Mutating a minibinder against a pyridoxamine 5'-phosphate oxidase family protein

The target is a pyridoxamine 5'-phosphate oxidase family protein from Hyphomicrobium sp.

Target sequence: MEEALRAKILDLLSSQHLMTLATIRPDGYPQATTVNYINDGLTVYFATDAASQKVANITLNNKVSIAITSQTEDFYRLSGLSMSGVARRILEKHIADEIVLRLFSTLPQSKRYVPHDPERLAVYLITPVAMALVDYASGFGKRCLVEL

Starting binder sequence: SKDEEKRRKRYELLTKVAEKLIAIGKEAGDESDDMKKLIRLFKKFLKNPNDDKIMEKLKSQLLKLIFRMEAFLLNN

Predicted structure:
Amino acid sequence: MEEALRAKILDLLSSQHLMTLATIRPDGYPQATTVNYINDGLTVYFATDAASQKVANITLNNKVSIAITSQTEDFYRLSGLSMSGVARRILEKHIADEIVLRLFSTLPQSKRYVPHDPERLAVYLITPVAMALVDYASGFGKRCLVEL
Amino acid sequence: SKDEEKRRKRYELLTKVAEKLIAIGKEAGDESDDMKKLIRLFKKFLKNPNDDKIMEKLKSQLLKLIFRMEAFLLNN
């Protein structure tokens, strides 16, 4: 991967906190949901309710996609990333707990304070296999494709 | 050193999370024993930043309170 392209992808990943996550249902339909994420290099981490449809989908088919867009008021600075990847559940408690702390540290403040069952959090990493970047600052509608 | 940098980053992370949880609890009027314990552990942690036992107790209490909150859930 060209260094300039990698830098643009990492800048977008590190500057955003929400992604659209696409998973495949057992019946073959995609499910798209908004989730909070963090990154470490090109690796993406998220957490979700272990009883959610997302977890059931990933258990049967670990191939996922994500979409991330810049949150900018200036259309000429808008960029977007599409990533195909493989999701893996993090079972090592110490590592999963640290990811949860990091995810919470990045969340916007929320006023909703609802008791929840503490036993049901699933933590994942996504290893990218292919990416597409659209960056309007570099040219109108120009797409840069990466396979890993 | 890499060990000192890792410890400093972990201290910063735990501090940030604790301050956020305490602020949320204060705004919600949370007077639970769990919130009181968090505040007590955080004070001990600030006074003893290199004590691994205090750090692990704080980390466990933070995770307990995070899990009780809906802040992670944006859809469903």
């Amino acid at each position: 991967m060209e260094e300039a392209l990698r830098a643009k992808i990492l800048d977008l990943l590190s500057s955003q906190h929400l992604m659209t996550l696409a998973t495949i249902r057992p019946d073959g339909y995609p499910q798209a949901t908004t989730v909070n994420y963090i990154n470490d290099g090109l690796t993406v981490y998220f957490a979700t309710d272990a009883a959610s449809q997302k977890v059931a989908n990933i258990t049967l088919n670990n191939k996922v996609s994500i979409a991330i867009t810049s949150q900018t008021e200036d259309f000429y600075r808008l960029s977007g990333l599409s990533m195909s990847g493989v999701a893996r559940r993090i079972l090592e408690k110490h590592i999963a707990d640290e990811i949860v702390l990091r995810l919470f540290s990045t969340l916007p403040q929320s006023k909703r304070y609802v008791p929840h069952d503490p036993e049901r959090l699933a933590v994942y990493l996504i290893t990218p296999v292919a990416m597409a970047l659209v960056d309007y600052a570099s040219g109108f509608g120009k797409r840069c494709l990466v396979e890993l | 050193s890499k060990d000192e940098e890792k410890r400093r980053k972990r201290y910063e992370l735990l501090t940030k999370v604790a301050e956020k949880l305490i602020a949320i609890g204060k705004e919600a009027g949370d007077e639970s024993d769990d919130m009181k314990k968090l505040i007590r552990l955080f004070k001990k942690f600030l006074k003893n930043p290199n004590d691994d036992k205090i750090m692990e107790k704080l980390k466990s209490q933070l995770l307990k309170l995070i899990f009780r909150m809906e802040a992670f859930l944006l859809n469903n």

Nothing here has been measured; every structure and every effect on binding is a model's prediction.

Leu74, in the binder's third helix, only grazes the target's Leu18 and Thr34. True or false: mutating leucine 74 to arginine costs some binding? False; predicted binding is retained, and the starting design stays. Arg74 finds no steady partner, so the swap probably loses little and adds little.

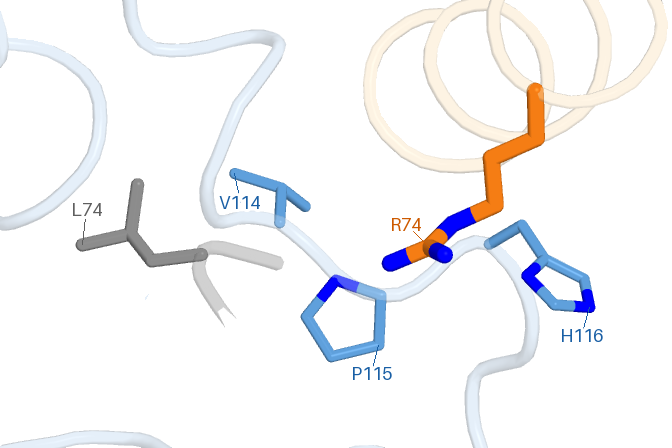
Leucine 74 (gray) to arginine (orange), with target Val114, Pro115 and His116 (blue). Dashes in these pictures mark polar contacts in a single prediction; the text counts only contacts that most of the models share.

The binder's neighboring Leu73 has no steady target contact. Which way does binding move on changing leucine 73 to histidine? Upward, the model predicts, making this the best design so far. His73 rests against target His116, while binder Phe72 gains a backbone hydrogen bond to target Asp49 and contact with Leu121, though it leaves Val100. The new ring may help seat this end of the helix.

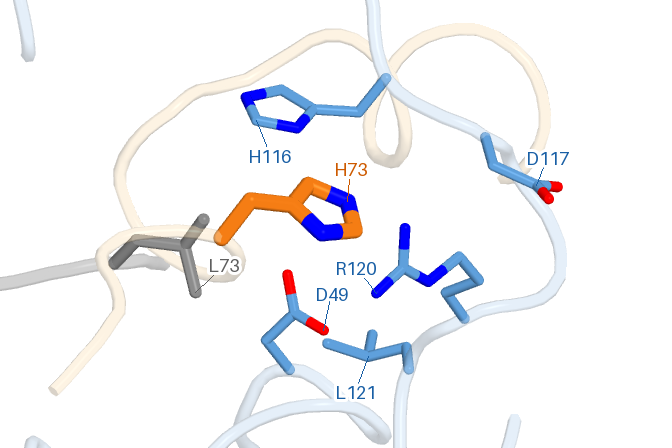
Leucine 73 to histidine, with target Asp49, His116 and Leu121.

In the binder's first helix, Val17 touches target Leu101, Phe104 and Ser105, and the binder's loop residue Asp30 hydrogen-bonds to target Tyr113. After valine 17 to tyrosine and aspartate 30 to phenylalanine, how does the variant compare with the best design so far? It is predicted to bind far worse and is dropped. No reliable pose emerges. Tyrosine might crowd a snug site, but either mutation could be responsible.

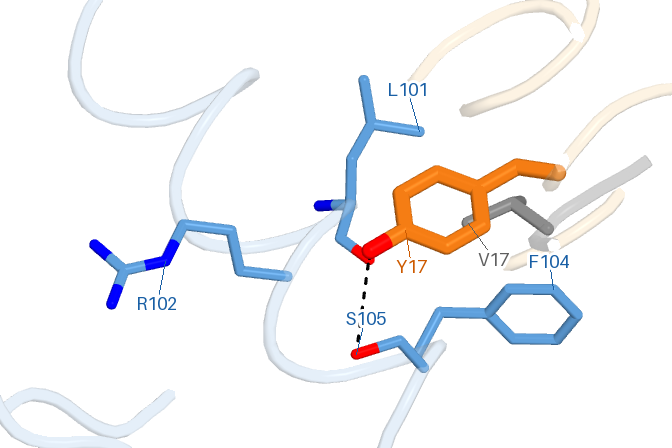
Valine 17 to tyrosine, with target Leu101, Phe104 and Ser105.

Binder Leu65 brushes target Tyr113, and binder Phe72 lies against target Ala47, Leu103, Leu107 and Leu121. True or false: leucine 65 to phenylalanine with phenylalanine 72 to leucine weakens binding? False; modelled binding holds, though the pair is not kept. Phe65 makes no lasting contact and Leu72 only light ones, suggesting that the ring at 72 is dispensable.

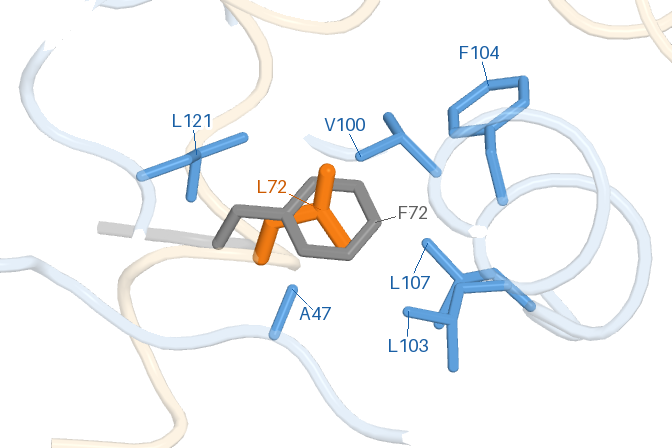
Phenylalanine 72 to leucine, with target Ala47, Leu103 and Leu121.

Ile24, in the binder's first helix, leans on target Phe104 and Tyr113. In which direction does isoleucine 24 to alanine move binding? Neither, by prediction, so isoleucine stays. Ala24 merely skims target Gln109 and Ser110; this pose apparently tolerates the lost packing.

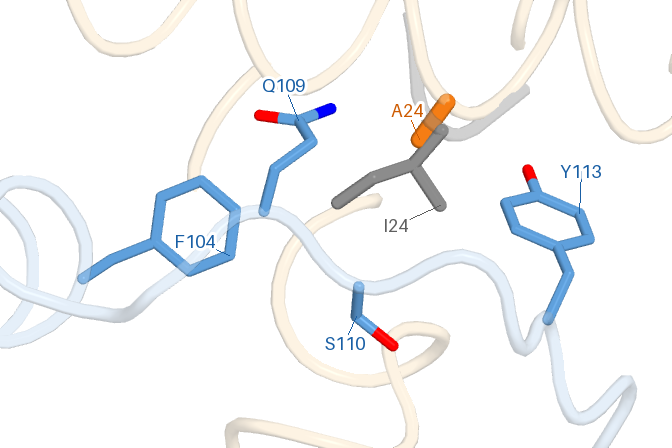
Isoleucine 24 to alanine, with target Phe104, Gln109, Ser110 and Tyr113.

Binder Leu14 just reaches target Leu101, whereas binder Leu63, in the third helix, covers target Asp97, Val100 and Leu101. Following leucine 14 to glutamate and leucine 63 to glycine, how does binding compare? It is predicted to be worse, and both leucines stay. Each new residue only grazes Leu101. Glycine removes a nonpolar side chain and may loosen the helix, although the glutamate could contribute too.

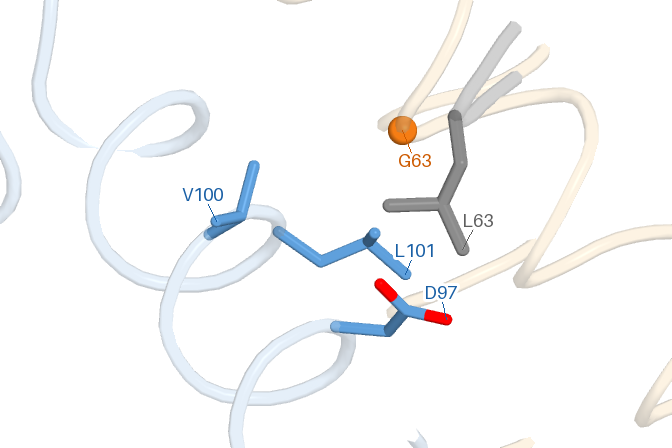
Leucine 63 to glycine, with target Asp97, Val100 and Leu101.

The binder's Leu21 sits against target Phe104. True or false: leucine 21 to phenylalanine costs binding? True, predicted binding falls, and leucine remains. The model cannot place this variant with confidence, so crowding by the larger ring is only a guess.

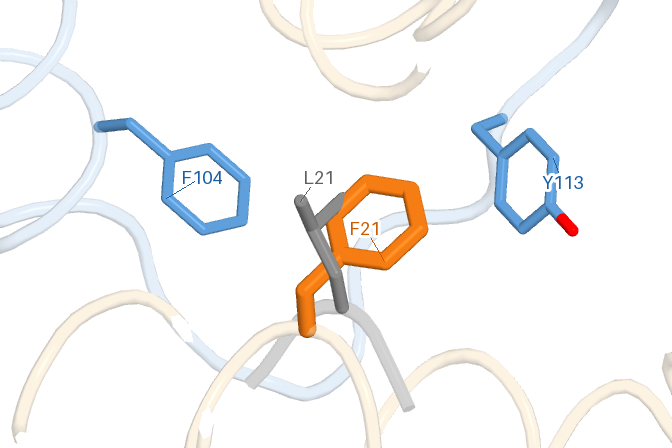
Leucine 21 to phenylalanine, with target Phe104 and Tyr113.

Binder Leu13 touches target Leu101 and Arg102, binder Leu63 covers its patch around target Val100, and binder Glu70 forms a salt bridge with target Arg112. Where does binding go with leucine 13 to isoleucine, leucine 63 to alanine and glutamate 70 to glutamine? Downward in the prediction, so none is kept. Ile13 makes only glancing contacts, Ala63 retains just target Asp97, and Gln70 moves to target His116 and Glu119. Thinner packing around Leu101 is a plausible cause, but no mutation is isolated.

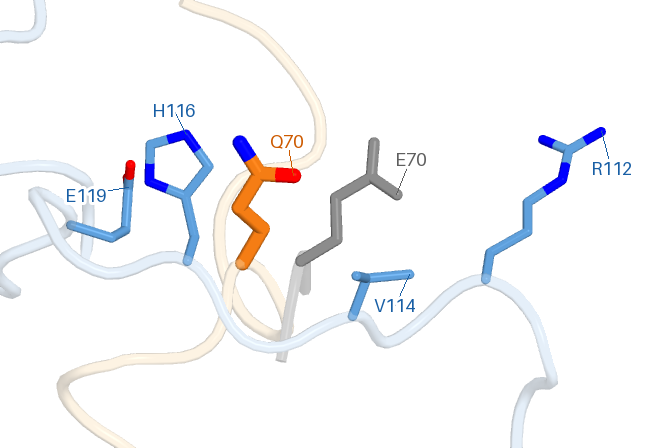
Glutamate 70 to glutamine, with target Arg112, His116 and Glu119.

The binder's Phe67 meets target Pro118 and Leu121, and its His73 meets target His116. After phenylalanine 67 to threonine and histidine 73 to asparagine, how does the variant fare? It is expected to bind comparably and is not adopted. Thr67 still touches Leu121, while Asn73 contacts target Asp49 and hydrogen-bonds to Glu119, perhaps offsetting the loss of the rings.

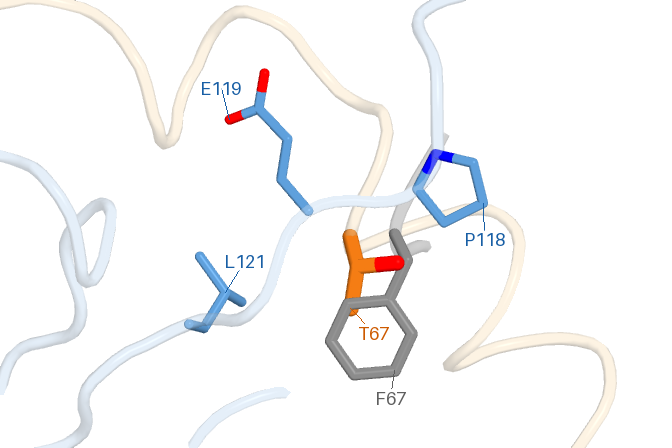
Phenylalanine 67 to threonine, with target Pro118, Glu119 and Leu121.

Binder Phe67 thus remains on Pro118 and Leu121, with binder Met69 against target Phe104 and Tyr113. True or false: phenylalanine 67 to methionine with methionine 69 to tyrosine sacrifices binding? False; predicted binding improves, and both are carried forward. Met67 keeps the same partners, and Tyr69 lightly touches target Arg112, Tyr113 and Val114. These contacts do not explain the gain.

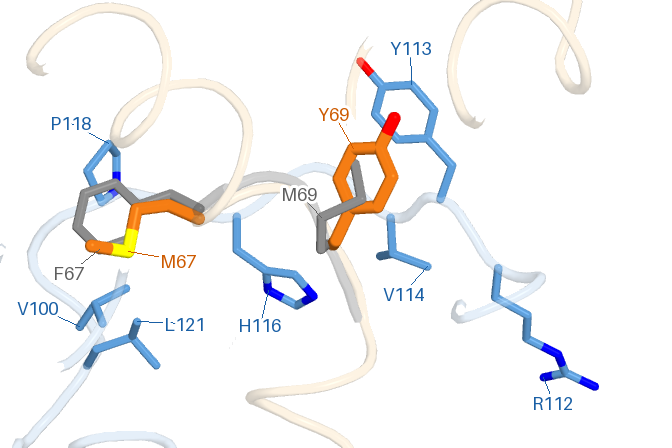
Phenylalanine 67 to methionine and methionine 69 to tyrosine, with target Tyr113, Pro118 and Leu121.

Neither Ala28 nor Leu74 of the binder now contacts the target steadily. Which way do alanine 28 to glutamine and leucine 74 to phenylalanine take binding? Upward, as computed, giving a new best design so far. Gln28, in the first helix, brushes target Arg112 and Tyr113, while Phe74 has no steady partner, so the reason is unclear.

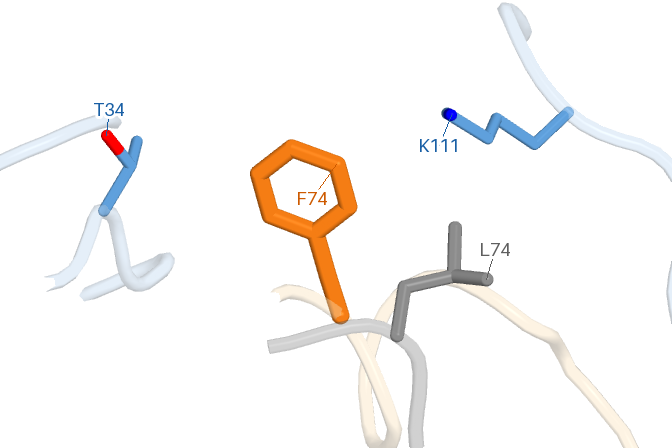
Leucine 74 to phenylalanine, with target Thr34 and Lys111.

The binder's Arg68 lies on target Tyr113 and bonds backbone to backbone with Val114. Its Glu70 now only skims target Lys111, Arg112 and Val114, and its Phe72 touches target Ala47 and Leu121. Following arginine 68 to lysine, glutamate 70 to glycine and phenylalanine 72 to lysine, how does binding compare? It is predicted to be far better, and all three are kept.

The pose shifts. Lys68 meets target Pro115 and forms backbone hydrogen bonds with His116, which binder Lys72 also touches. Gly70 makes only light contacts, but binder Phe74 now nestles among target Val100, Leu103, Phe104, Leu107 and Leu121. The binder's Lys20 gains a hydrogen bond to the backbone of target Ser105, and its Ile24 and Ile66 gain packing with target Phe104 and Val100, respectively. Flexible glycine may let the helix end rearrange, though the credit cannot be divided.

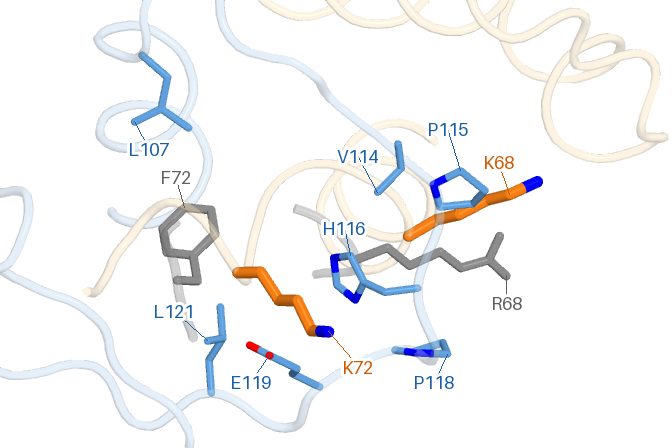
Arginine 68 to lysine and phenylalanine 72 to lysine, with target Val114, Pro115 and His116.

Binder Lys16 rests on target Ser105 and hydrogen-bonds to its backbone. True or false: lysine 16 to arginine loses binding? False; computed binding is about the same, and lysine stays. Arg16 hardly reaches Ser105, suggesting that this hydrogen bond contributes little.

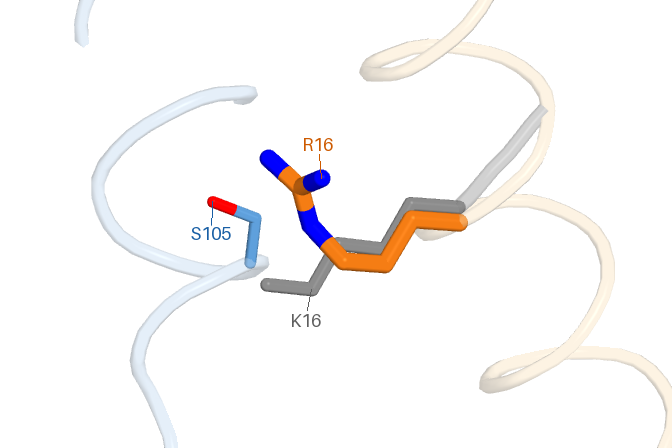
Lysine 16 to arginine, with target Ser105.

The binder's Leu63 and Ile66 together cover target Asp97, Val100, Leu101 and Phe104. In which direction do leucine 63 to valine and isoleucine 66 to tyrosine send binding? Sharply downward, by prediction, and both are discarded. Val63 loses Val100, Tyr66 loses Leu101, and the binder's first helix gives up some contacts with target Phe104 and Ser105. The altered shapes probably disturb how both helices fit.

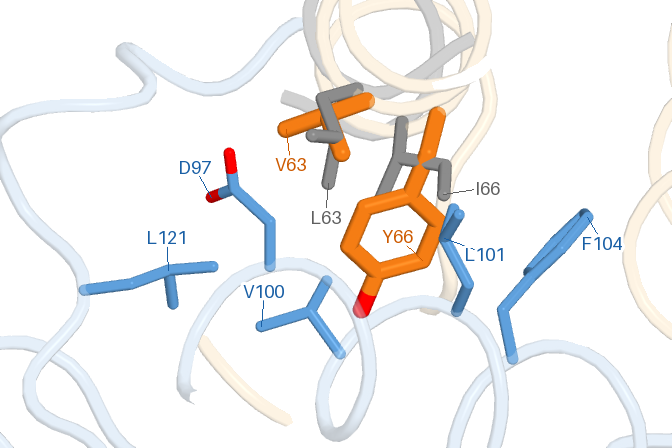
Leucine 63 to valine and isoleucine 66 to tyrosine, with target Val100, Leu101 and Phe104.

Binder Leu13 still lies against target Leu101 and Arg102. After leucine 13 to alanine alone, how does the variant compare with the best design so far? Its predicted binding is far worse, so leucine stays. There is no trustworthy pose, but alanine is presumably too short to supply the same packing.

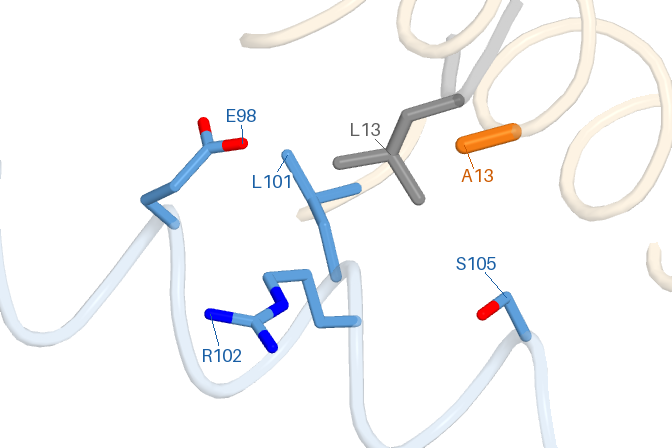
Leucine 13 to alanine, with target Leu101 and Arg102.

The binder's Lys16 bonds to target Ser105, while its Met67 touches target Pro118 and Leu121 and bonds through its own backbone to His116. True or false: lysine 16 to threonine with methionine 67 to asparagine costs binding? False; predicted binding is preserved, though neither is adopted. Thr16 only brushes Ser105. Asn67 keeps His116 and Pro118 and adds a hydrogen bond to the backbone of target Glu119, which may compensate for losing Leu121.

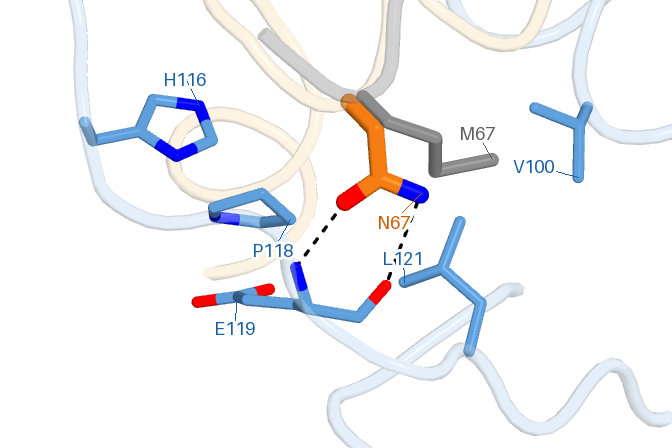
Methionine 67 to asparagine, with target His116, Pro118 and Glu119.

In the shifted pose, binder Ile24 contacts target Phe104 and Tyr113. Which way does isoleucine 24 to alanine move binding now? Steeply downward in the model, so isoleucine is retained. Ala24 keeps only Tyr113, and binder Lys20 loses its hydrogen bonds to the backbone of target Phe104 and Ser105. The same mutation was neutral earlier; the newer arrangement seems to depend on packing that the older one could spare.

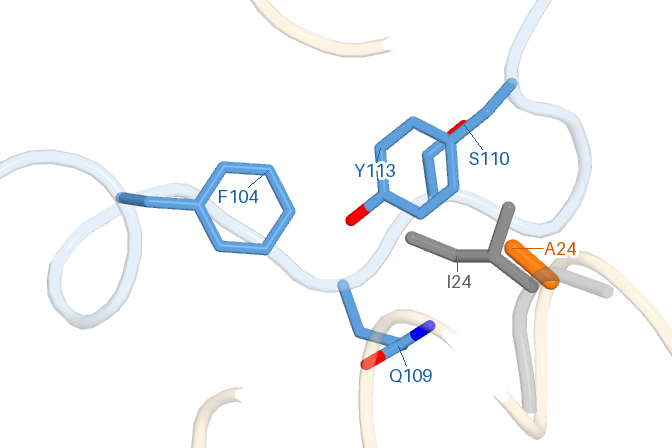
Isoleucine 24 to alanine, with target Phe104 and Tyr113.

The binder's Leu13 and Leu63 both touch target Leu101, and its His73 now lies against target Lys111 and Tyr113. Following leucine 13 to valine, leucine 63 to lysine and histidine 73 to glutamine, how does binding compare? It is predicted to be far worse, and the variant is dropped. Val13 keeps target Arg102, Lys63 forms a salt bridge with target Asp97, and Gln73 meets target Leu107 and Tyr113. Both leucine replacements lose Leu101, a possible cause that this triple change cannot establish.

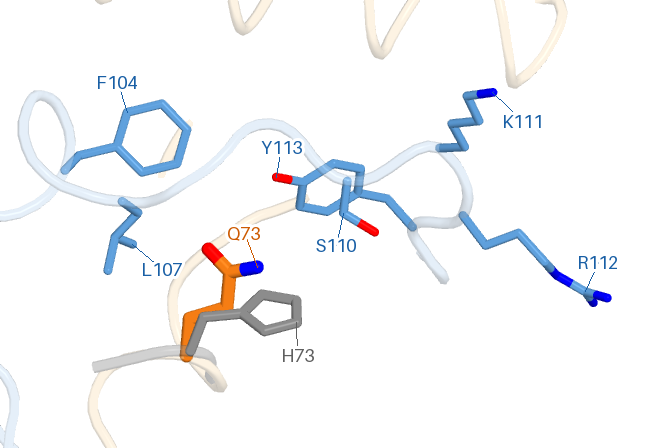
Histidine 73 to glutamine, with target Leu107, Lys111 and Tyr113.

The best design overall, predicted to bind far better than the start, carries Gln28, Met67, Lys68, Tyr69, Gly70, Lys72, His73 and Phe74.

Final binder sequence: SKDEEKRRKRYELLTKVAEKLIAIGKEQGDESDDMKKLIRLFKKFLKNPNDDKIMEKLKSQLLKLIMKYGAKHFNN

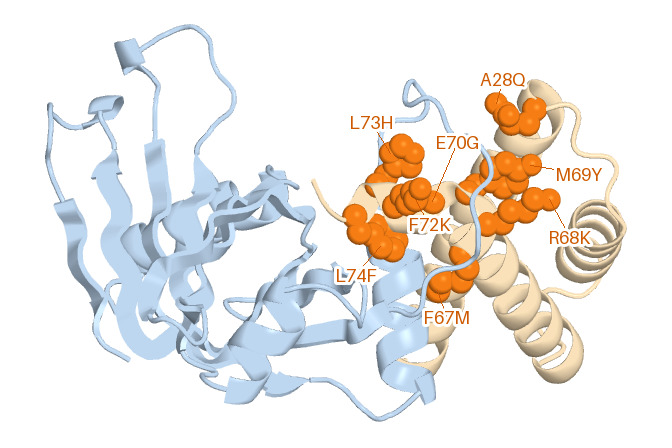
The final complex, with the target pale blue, the binder pale orange and side chains that differ from the start as orange spheres.

The predictions favor a binder that covers the target helix around Val100, Leu101 and Phe104 with closely fitting aliphatic side chains, here the binder's Leu13, Val17, Leu21, Ile24, Leu63 and Ile66. Single mutations support this at 13, 21 and, in the final pose, 24; the evidence for the others comes from combinations. Beside this patch, binder Lys20 supplies hydrogen bonds to the target backbone.

They also favor a third helix whose end follows the target loop from Tyr113 to Pro118. Binder His73 helps when introduced alone, while Lys68, Gly70 and Lys72 help as a set, in a pose with backbone bonds to target His116 and binder Phe74 in a nonpolar hollow. Binder positions 16 and 67 accept varied side chains. What the predictions discourage is shrinking the nonpolar residues at 13, 24 or 63, putting aromatic rings at 17, 21 or 66, and assuming that a mutation tolerated in one pose will be tolerated in another.